# A nanobody interface on molluscan Protein C10

The site considered here on Protein C10, from Mollusca, poses a problem of mixed chemistry. Its helices and an adjoining loop present methionine, phenylalanine, proline and branched aliphatic side chains among amides and lysines. A nanobody (VHH) must cover the nonpolar surface without leaving polar groups buried and unpaired. All structures and effects on binding described below are computed, and none has been tested by experiment.

The target sequence is: MAAPLQHFSLQDCKNALSDVLDALKEGENFQRLEEAKISAGNDMLRTMQIVFPVATNIQMTVIERYGFPPDGEGIIRFTQAVKMYEKQDEEIQQLNHALKTLLIPSVTVVPSGPEQHNGS

The starting nanobody is: QVQLVESGGGSVQAGGSLRLSCAASGVTSGIYTMGWFRQAPGKQREFVAAINIWFDSTYYADSVKGRFTITRDNAKNTMYLQMDSLKPEDTAVYYCNALSGLPPESVKNYWGQGTQVTVSS

Predicted structure:
Amino acid sequence: MAAPLQHFSLQDCKNALSDVLDALKEGENFQRLEEAKISAGNDMLRTMQIVFPVATNIQMTVIERYGFPPDGEGIIRFTQAVKMYEKQDEEIQQLNHALKTLLIPSVTVVPSGPEQHNGS
Amino acid sequence: QVQLVESGGGSVQAGGSLRLSCAASGVTSGIYTMGWFRQAPGKQREFVAAINIWFDSTYYADSVKGRFTITRDNAKNTMYLQMDSLKPEDTAVYYCNALSGLPPESVKNYWGQGTQVTVSS
């Protein structure tokens, strides 16, 4: 039985997503993520190689507290649970959207316009 | 080891469409992102599109945004690139890319052998 987490409720999902967002925005984890983004620059292959793994590693440590194995299978199972609850709950939709937006390379985010002339 | 096999390349007139596929096989459980890069003769390989599997997010090069769409089949390690409104400058060998980050101390970078896309005027 690979599912001792039959107790991952909708409220647990909200808490877990909030914890992941907090971990990505604070302290040593935020500094590590920012350093990775700087190292990658505006190069997408480097972002995929450097930034994505750092963000994922931070997420793994958080979701482990909710009983997901800290590996690729755990991340996939967490993401599937989020997608399931996202269909039922607008707050989860908003939290998940914030998470995805936080991982976009900073040079491409524009509040109201096209992404290709962000300038930095 | 991960094996990547591209398909769907070919010749098309400008304005036409093609759909590329990339099937991943082998030890695929740690793949966290897949993407498409392309290389025209005498030019450097350039990024086209990517998907982050764990966050279910997509990214596009400015030159293809609005014309190309990257998708992934549910629960499969198969990725697609729908290419619409093709231009002669899209002519290139298209390479599938996958990155595996588990365990975290080594990210492994896998490339397919490529599929030719030729867009004629």
């Amino acid at each position: 039985m690979a599912a001792p987490l039959q107790h991952f409720s909708l409220q647990d999902c909200k808490n877990a997503l909030s914890d992941v967002l907090d971990a990505l925005k604070e302290g040593e984890n935020f500094q590590r993520l920012e350093e990775a983004k700087i190292s990658a620059g505006n190069d997408m292959l480097r972002t995929m190689q450097i930034v994505f793994p750092v963000a994922t590693n931070i997420q793994m440590t958080v979701i482990e507290r909710y009983g997901f194995p800290p590996d690729g299978e755990g991340i996939i199972r967490f993401t599937q649970a989020v997608k399931m609850y996202e269909k039922q709950d607008e707050e989860i939709q908003q939290l998940n959207h914030a998470l995805k937006t936080l991982l976009i390379p900073s040079v491409t985010v524009v509040p109201s316009g096209p992404e290709q002339h962000n300038g930095s | 080891q991960v094996q990547l096999v591209e398909s769907g390349g070919g010749s098309v007139q400008a304005g036409g469409s093609l759909r590329l596929s990339c099937a991943a096989s082998g030890v695929t459980s740690g793949i966290y992102t897949m993407g498409w890069f392309r290389q025209a003769p005498g030019k450097q390989r350039e990024f086209v599109a990517a998907i982050n599997i764990w966050f279910d997010s997509t990214y596009y090069a400015d030159s293809v945004k609005g014309r190309f769409t990257i998708t992934r089949d549910n629960a499969k390690n198969t990725m697609y690139l729908q290419m619409d409104s093709l231009k002669p400058e899209d002519t290139a060998v298209y390479y599938c890319n996958a990155l595996s980050g588990l365990p975290p101390e080594s990210v492994k970078n896998y490339w397919g052998q490529g599929t030719q896309v030729t867009v004629s005027s």

Numbering is sequential along each chain and follows no antibody scheme. Target residues are marked as such, and all others belong to the binder. Each variant is built on the best design so far, called the working design, and compared with it.

## The CDR2 flank and CDR1

The first mutation is Tyr59 to Leu, in CDR2, where the ring lies against target Met44 and Phe52. It makes for an essentially unchanged binder in the prediction and is not adopted. In a shifted pose, leucine leaves target Met44 but touches target Phe52 and Ile104, so an aliphatic group apparently can serve here.

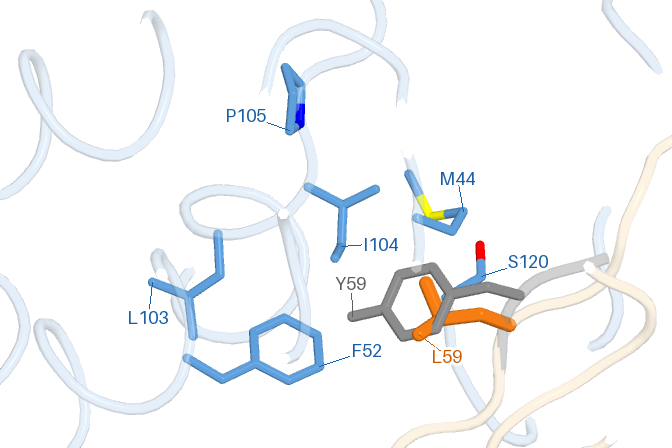
Tyr59 to Leu near target Met44, Phe52 and Ile104, with the old side chain gray, the new one orange and target residues blue. Only one of the repeated predictions is pictured each time, with dashes for its possible hydrogen bonds; the text follows the consensus of the predictions, so the two can differ.

Gly30 to Asn alters a CDR1 position with no steady target contact. The modelled interface is likely better than before, and Asn30 enters the working design. Asparagine makes no steady contact either, so the contacts do not explain the gain.

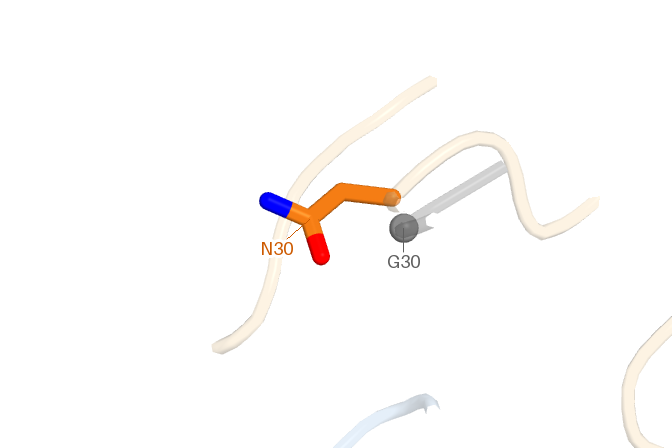
Gly30 to Asn, with no target residue close enough to be drawn.

The next variant combines Thr33 to Val in CDR1, Tyr59 to Met, and Val107 to His in CDR3. Thr33 rests on target Met48 and Phe52, Tyr59 on target Met44, Phe52 and Ile104, and Val107 grazes target Gln49 and Pro53. Interaction is predicted to be disfavoured. His107 meets target Pro53, but the pose shifts, Val33 loses target Met48, and Met59 loses target Phe52. Tyr32 also gives up its hydrogen bond to the target Met48 backbone. These losses may matter, though no single mutation can be blamed.

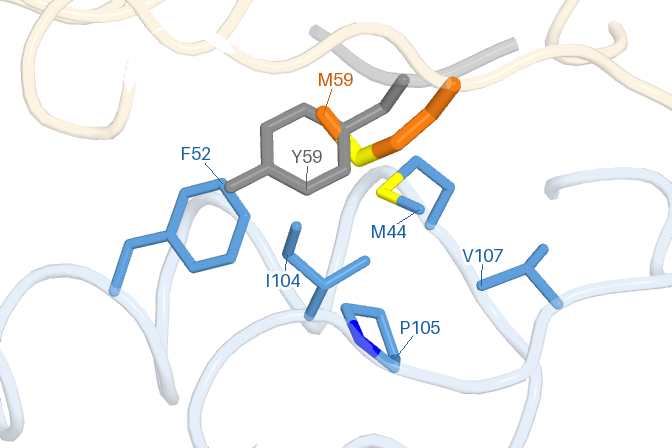
Tyr59 to Met beside target Met44, Phe52 and Ile104.

Thr33 to Tyr is then joined by Trp54 to Thr in CDR2 and Leu102 to Tyr in CDR3. Trp54 covers target Thr56, Gly72 and Ile75, while Leu102 only brushes target Met60, Asp71 and Gly72. This variant is expected to bind worse than the working design. Tyr33 keeps the threonine's partners and Tyr102 gains packing, but Thr54 no longer reaches target Gly72, and Ala50 leaves target Met48. Removing the broad indole is one plausible cost.

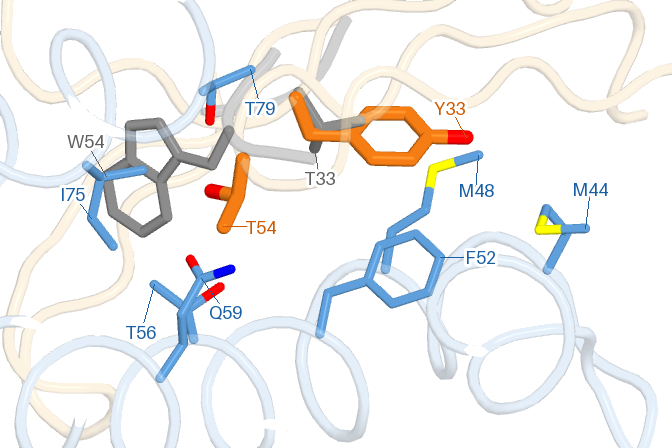
Trp54 to Thr and Thr33 to Tyr, with target Met48, Phe52, Thr56 and Ile75.

Tyr59 to Glu replaces the ring on target Met44, Phe52 and Ile104 with an acid. Predicted binding goes down. Glu59 loses target Phe52, and Asp56 loses its backbone hydrogen bond to target Lys100. A carboxylate is costly to strip of water, and this nonpolar patch probably offers little in return.

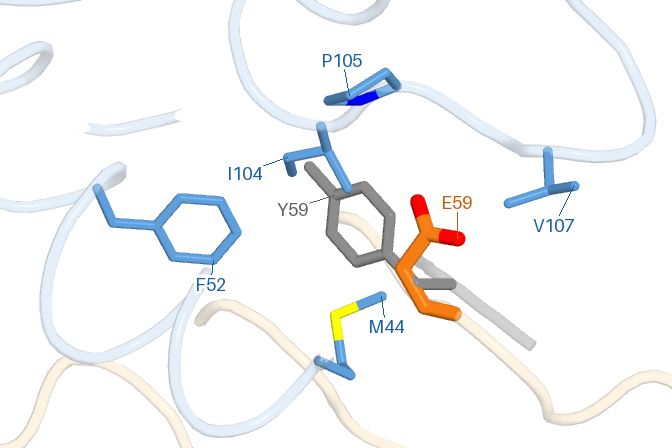
Tyr59 to Glu among target Met44, Phe52 and Ile104.

Tyr32 to Lys, Asn52 to Lys and Val107 to Leu come together. Tyr32 bonds to the target Met48 backbone and lies on target Phe52 and Pro53; Asn52 also touches target Phe52, and Val107 is peripheral. The binder is predicted to bind far less strongly. No reliable pose emerges, so new contacts cannot be read, but placing two positive charges by a phenylalanine is a likely difficulty.

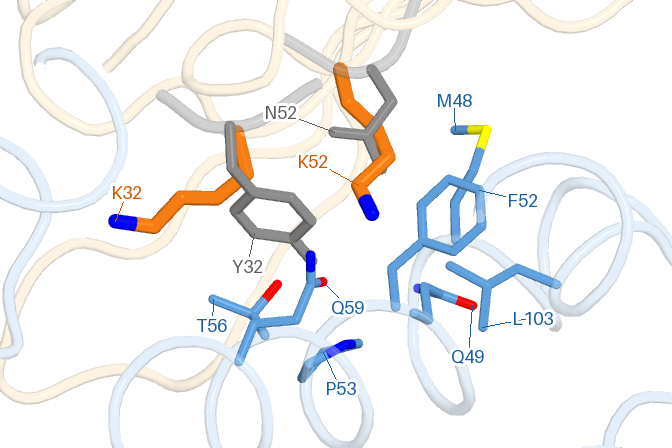
Tyr32 to Lys and Asn52 to Lys near target Met48, Phe52 and Pro53.

## CDR3 and the tip of CDR2

Leu102 to Ala trims a side chain that only skims target Met60, Asp71 and Gly72. The computed result is a roughly unchanged binder, and leucine stays. Alanine has no steady contact, suggesting that the leucine contributes little at this stage.

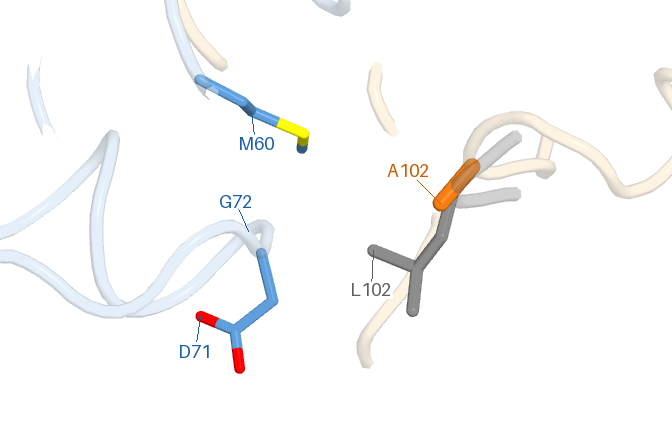
Leu102 to Ala, facing target Met60, Asp71 and Gly72.

Phe55 to Ile is paired with Pro103 to Tyr. Phe55, in CDR2, packs against target Ala55, Thr56, Gln59, Leu99 and Leu103, whereas Pro103, in CDR3, has no steady partner. The predicted interface is likely better than that of the working design, and both mutations are carried forward. Ile55 makes only light contacts, including target Lys100 and Leu103, while Tyr103 reaches target Asn57. Either the new ring contact or an easier fit for the smaller residue could be responsible.

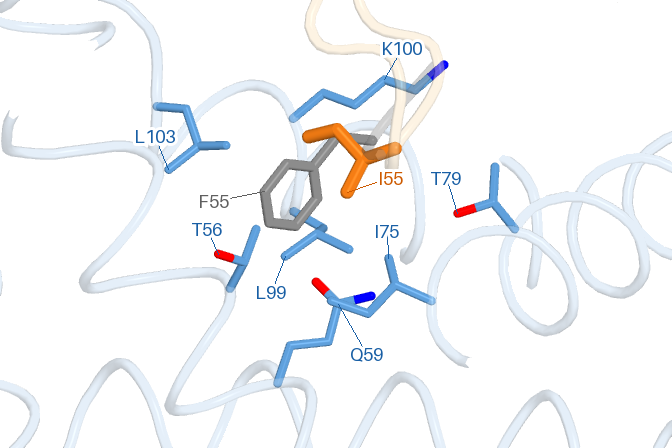
Phe55 to Ile near target Gln59, Ile75, Lys100 and Leu103.

Trp54 to Gln and Tyr59 to Val remove two aromatics. The indole now spans target Thr56, Met60, Gly72, Ile75 and Ile76, while Tyr59 retains its nonpolar patch. Interaction is predicted to be strongly disfavoured. Gln54 hydrogen bonds to target Thr56 and Gln59 but covers less nonpolar surface, and Val59 loses target Phe52. The pose shifts, pulling Tyr32 from target Met48, Phe52 and Pro53. The new polar bonds apparently cannot repay these losses.

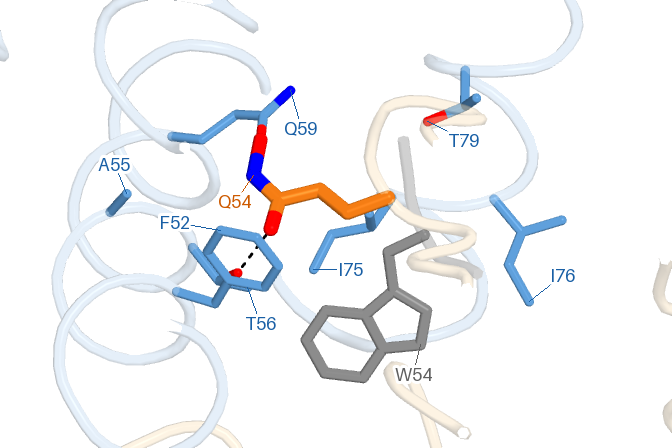
Trp54 to Gln with target Thr56, Gln59, Ile75 and Thr79.

Ser57 to Asp, Tyr103 to Asn and Pro104 to Leu alter residues touching target Lys100, Asn57 and Pro53, respectively. Carrying them, the binder is expected to bind much like the working design, which is retained. Asp57 packs against target Lys100 without forming a salt bridge. Asn103 loses target Asn57, but Leu104 picks it up, perhaps in compensation.

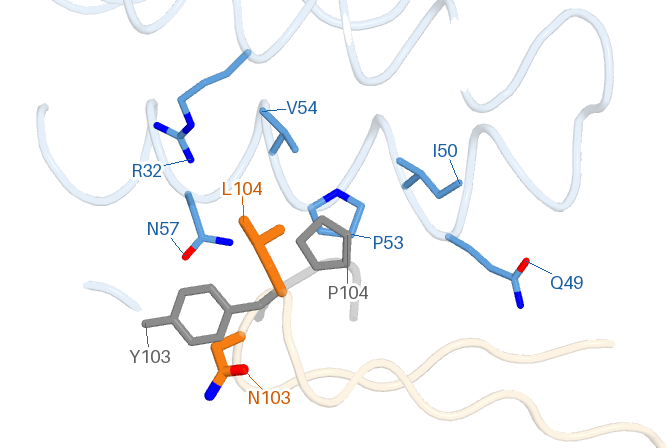
Pro104 to Leu and Tyr103 to Asn near target Pro53 and Asn57.

## Around target Met48 and Phe52

Tyr32 to Trp accompanies Leu102 to Val. Tyr32 holds its usual place by target Met48, Phe52 and Pro53, and Leu102 now touches target Met60 and bonds through its backbone to target Asn57. Modelled binding goes down. Trp32 preserves the ring packing but not the hydrogen bond, plausibly for want of the hydroxyl. Val102 adds packing yet loses its own hydrogen bond, so the cost may be shared.

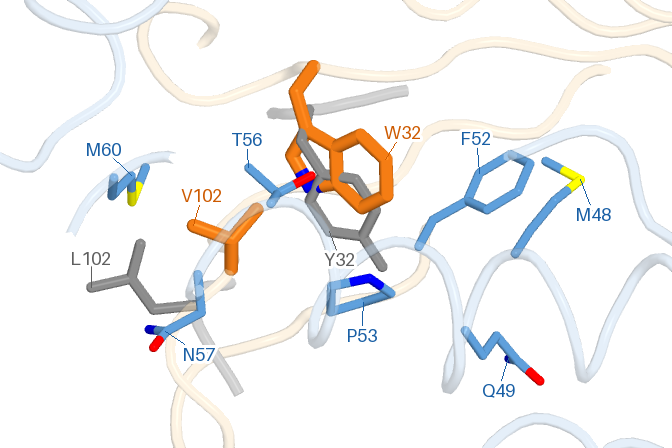
Tyr32 to Trp and Leu102 to Val, with target Met48, Phe52, Pro53 and Met60.

Trp54 to Ser and Ser57 to Tyr change the indole on the target Ile75 patch and the serine beside target Lys100. The binder is predicted to bind far less strongly. Tyr57 adds target Ile104, and Ser54 hydrogen bonds to target Thr56, but its packing shrinks to target Ile75. Tyr32 again leaves its partners, as it does with Gln54, suggesting that bulk at position 54 helps to seat CDR1.

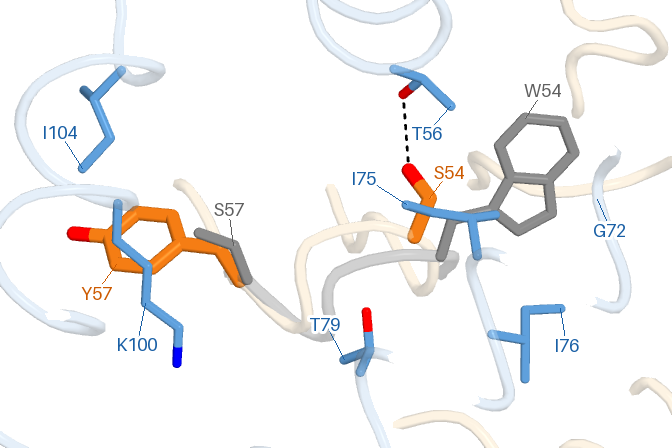
Trp54 to Ser and Ser57 to Tyr, with target Thr56, Ile75, Lys100 and Ile104.

Tyr59 to Leu returns alongside Leu99 to Phe, at a CDR3 position resting on target Met48 and Gln49. The pair makes for a worse binder in the prediction. Phe99 adds target Leu45, but the pose moves, Leu59 misses target Phe52, and Tyr32 is displaced. Since Leu59 alone is tolerated in the starting design, crowding by Phe99 is a reasonable but unproven explanation.

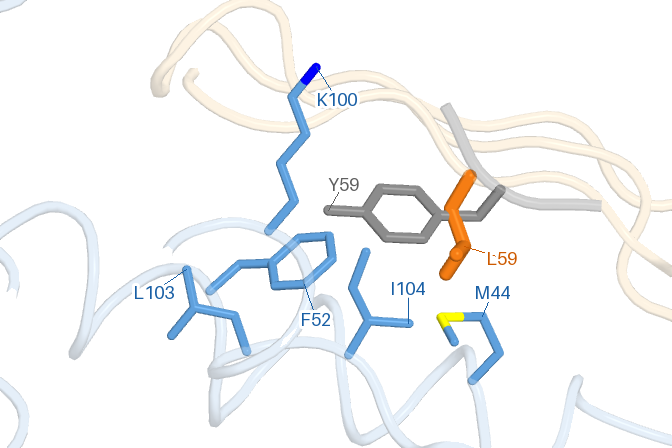
Tyr59 to Leu near target Met44, Phe52 and Ile104.

Thr33 to Val is next combined with Gly35 to Arg in CDR1. The threonine touches target Met48, and the glycine has no steady contact. The modelled interface is likely far worse than that of the working design. Arg35 presses on target Met48, Val33 moves to target Phe52, and the pose shifts. Framework Phe37, Phe47 and Trp111 lose target Met48, Met44 and Leu45, respectively. A long, charged side chain probably fits badly within this hydrophobic cluster.

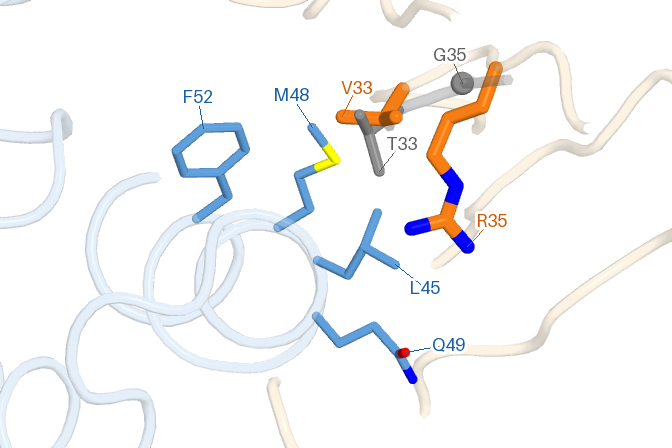
Thr33 to Val and Gly35 to Arg around target Leu45, Met48 and Phe52.

## The CDR2 and CDR3 contact patches

Ser57 to Gly, Leu99 to Ile and Leu102 to Tyr affect residues meeting, in turn, target Lys100, target Met48 and Gln49, and target Asn57 and Met60. Interaction is expected to be disfavoured. Ile99 keeps the same partners, but Gly57 scarcely reaches the lysine. Tyr102 packs more widely while losing the backbone bond to target Asn57. That loss, or added flexibility from glycine, may outweigh the packing.

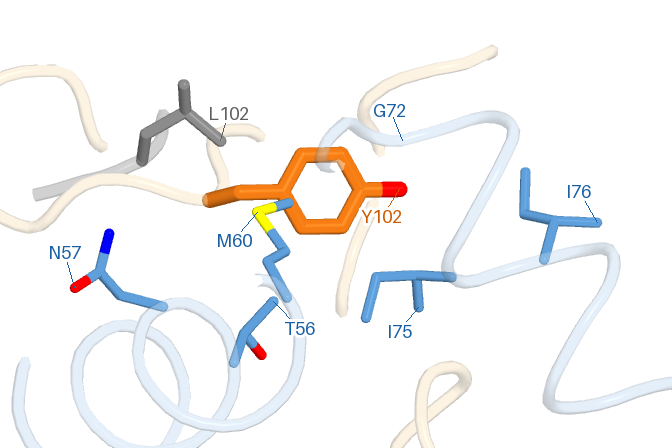
Leu102 to Tyr among target Thr56, Asn57, Met60 and Gly72.

Another variant unites Thr33 to Val, Trp54 to Tyr and Asn109 to Thr. Thr33 touches target Met48, Trp54 covers the target Ile75 patch, and Asn109, in CDR3, grazes target Leu45 and Gln49. It is predicted to bind better than the working design, and all three mutations are kept. Val33 contacts both target Met48 and Phe52, Tyr54 keeps the indole's partners except target Met60, and Thr109 hydrogen bonds to target Gln49. Added nonpolar and polar contacts may both help, although their shares cannot be separated.

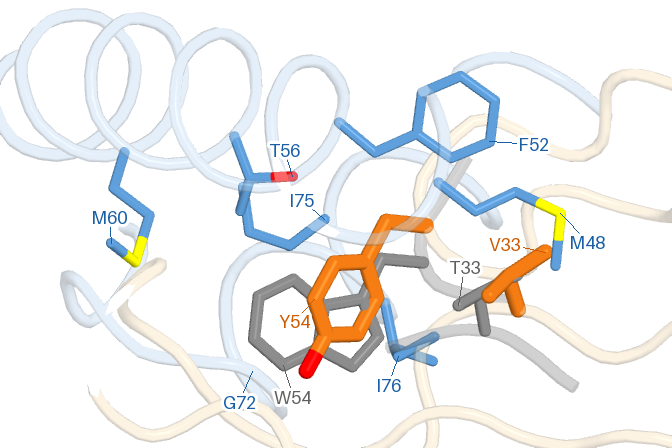
Trp54 to Tyr and Thr33 to Val, with target Met48, Phe52, Thr56 and Ile75.

Tyr54 to Phe removes the hydroxyl from that ring, while Pro104 to Val replaces a residue on target Pro53 and Val54. Predicted binding stays about flat, and neither is adopted. Phe54 reproduces the tyrosine's contacts, implying that the ring matters more than the hydroxyl. Val104 trades target Val54 for target Ile50.

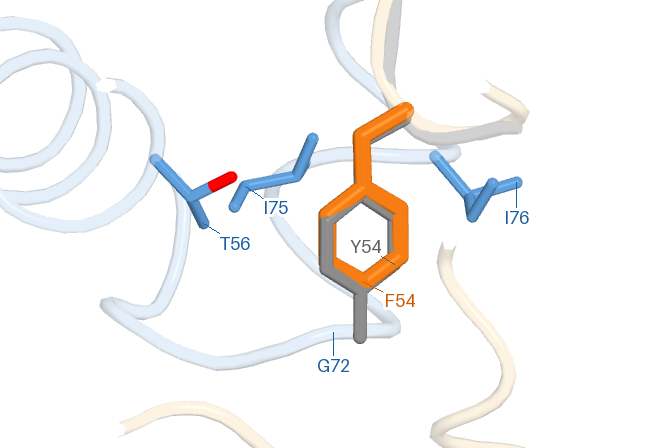
Tyr54 to Phe against target Thr56, Gly72, Ile75 and Ile76.

Val33 to Ser and Tyr59 to Arg replace residues that both touch target Phe52, with Tyr59 also on target Met44, Ile104 and Pro105. The binder is expected to bind with about the same strength, so the working design stands. Ser33 only brushes target Met48. Arg59 loses target Phe52 and Pro105 but hydrogen bonds to the backbone of target Lys100 and Ile104. These bonds, which Glu59 does not make, may offset the lost packing.

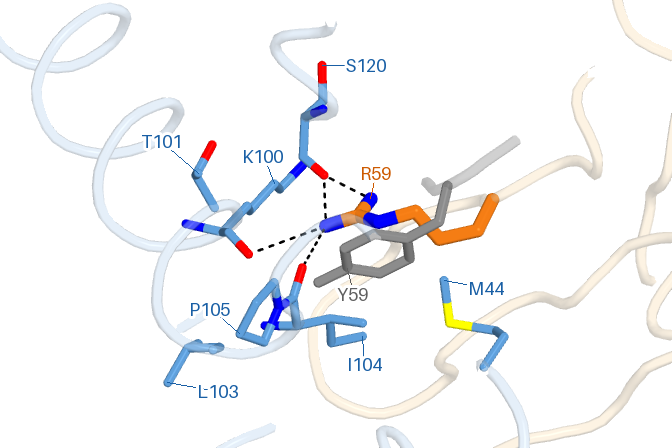
Tyr59 to Arg near target Met44, Lys100 and Ile104.

## What the target asks of a binder

The best design carries Gly30 to Asn, Thr33 to Val, Trp54 to Tyr, Phe55 to Ile, Pro103 to Tyr and Asn109 to Thr. Its interface is modelled with confidence, and its predicted binding is far better than that of the starting nanobody.

The final sequence is: QVQLVESGGGSVQAGGSLRLSCAASGVTSNIYVMGWFRQAPGKQREFVAAINIYIDSTYYADSVKGRFTITRDNAKNTMYLQMDSLKPEDTAVYYCNALSGLYPESVKTYWGQGTQVTVSS

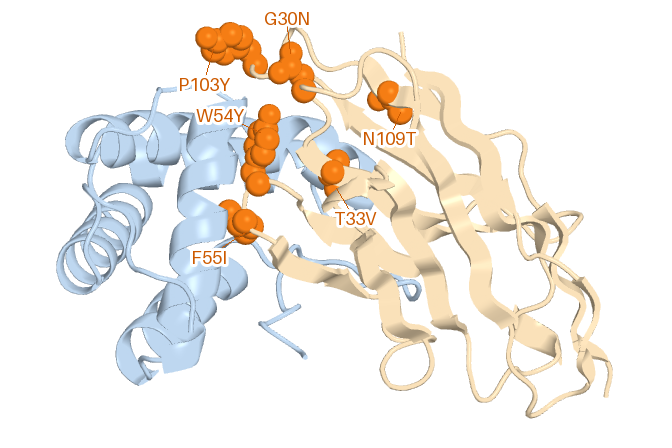
The final complex, with the target pale blue, the binder pale orange and side chains that differ from the start as orange spheres.

The predictions favour nonpolar cover over target Met44, Leu45, Met48, Phe52 and Pro53, supplied by the framework aromatics, Val33, Leu99 and Tyr32. Tyrosine suits position 32 because it combines ring packing with a hydrogen bond to the target backbone; every variant that loses this bond fares worse. Position 54 appears to need an aromatic ring over target Thr56, Gly72, Ile75 and Ile76, since its backbone bond to target Thr79 persists even in poorer variants.

Position 59 accepts tyrosine and, in the settings tried, leucine or arginine. Polar contacts complete the interface, with Asp56 pairing with target Lys83 and Thr109 with target Gln49. Asn30, and Ile55 together with Tyr103, are also favoured, for less certain reasons.

The predictions argue against glutamate at position 59 and, on the evidence of combined mutations, against nonaromatic polar residues at 54, lysines at 32 and 52, and arginine at 35. They also discourage extra contacts gained at the price of moving Tyr32 or the framework off the target's hydrophobic face.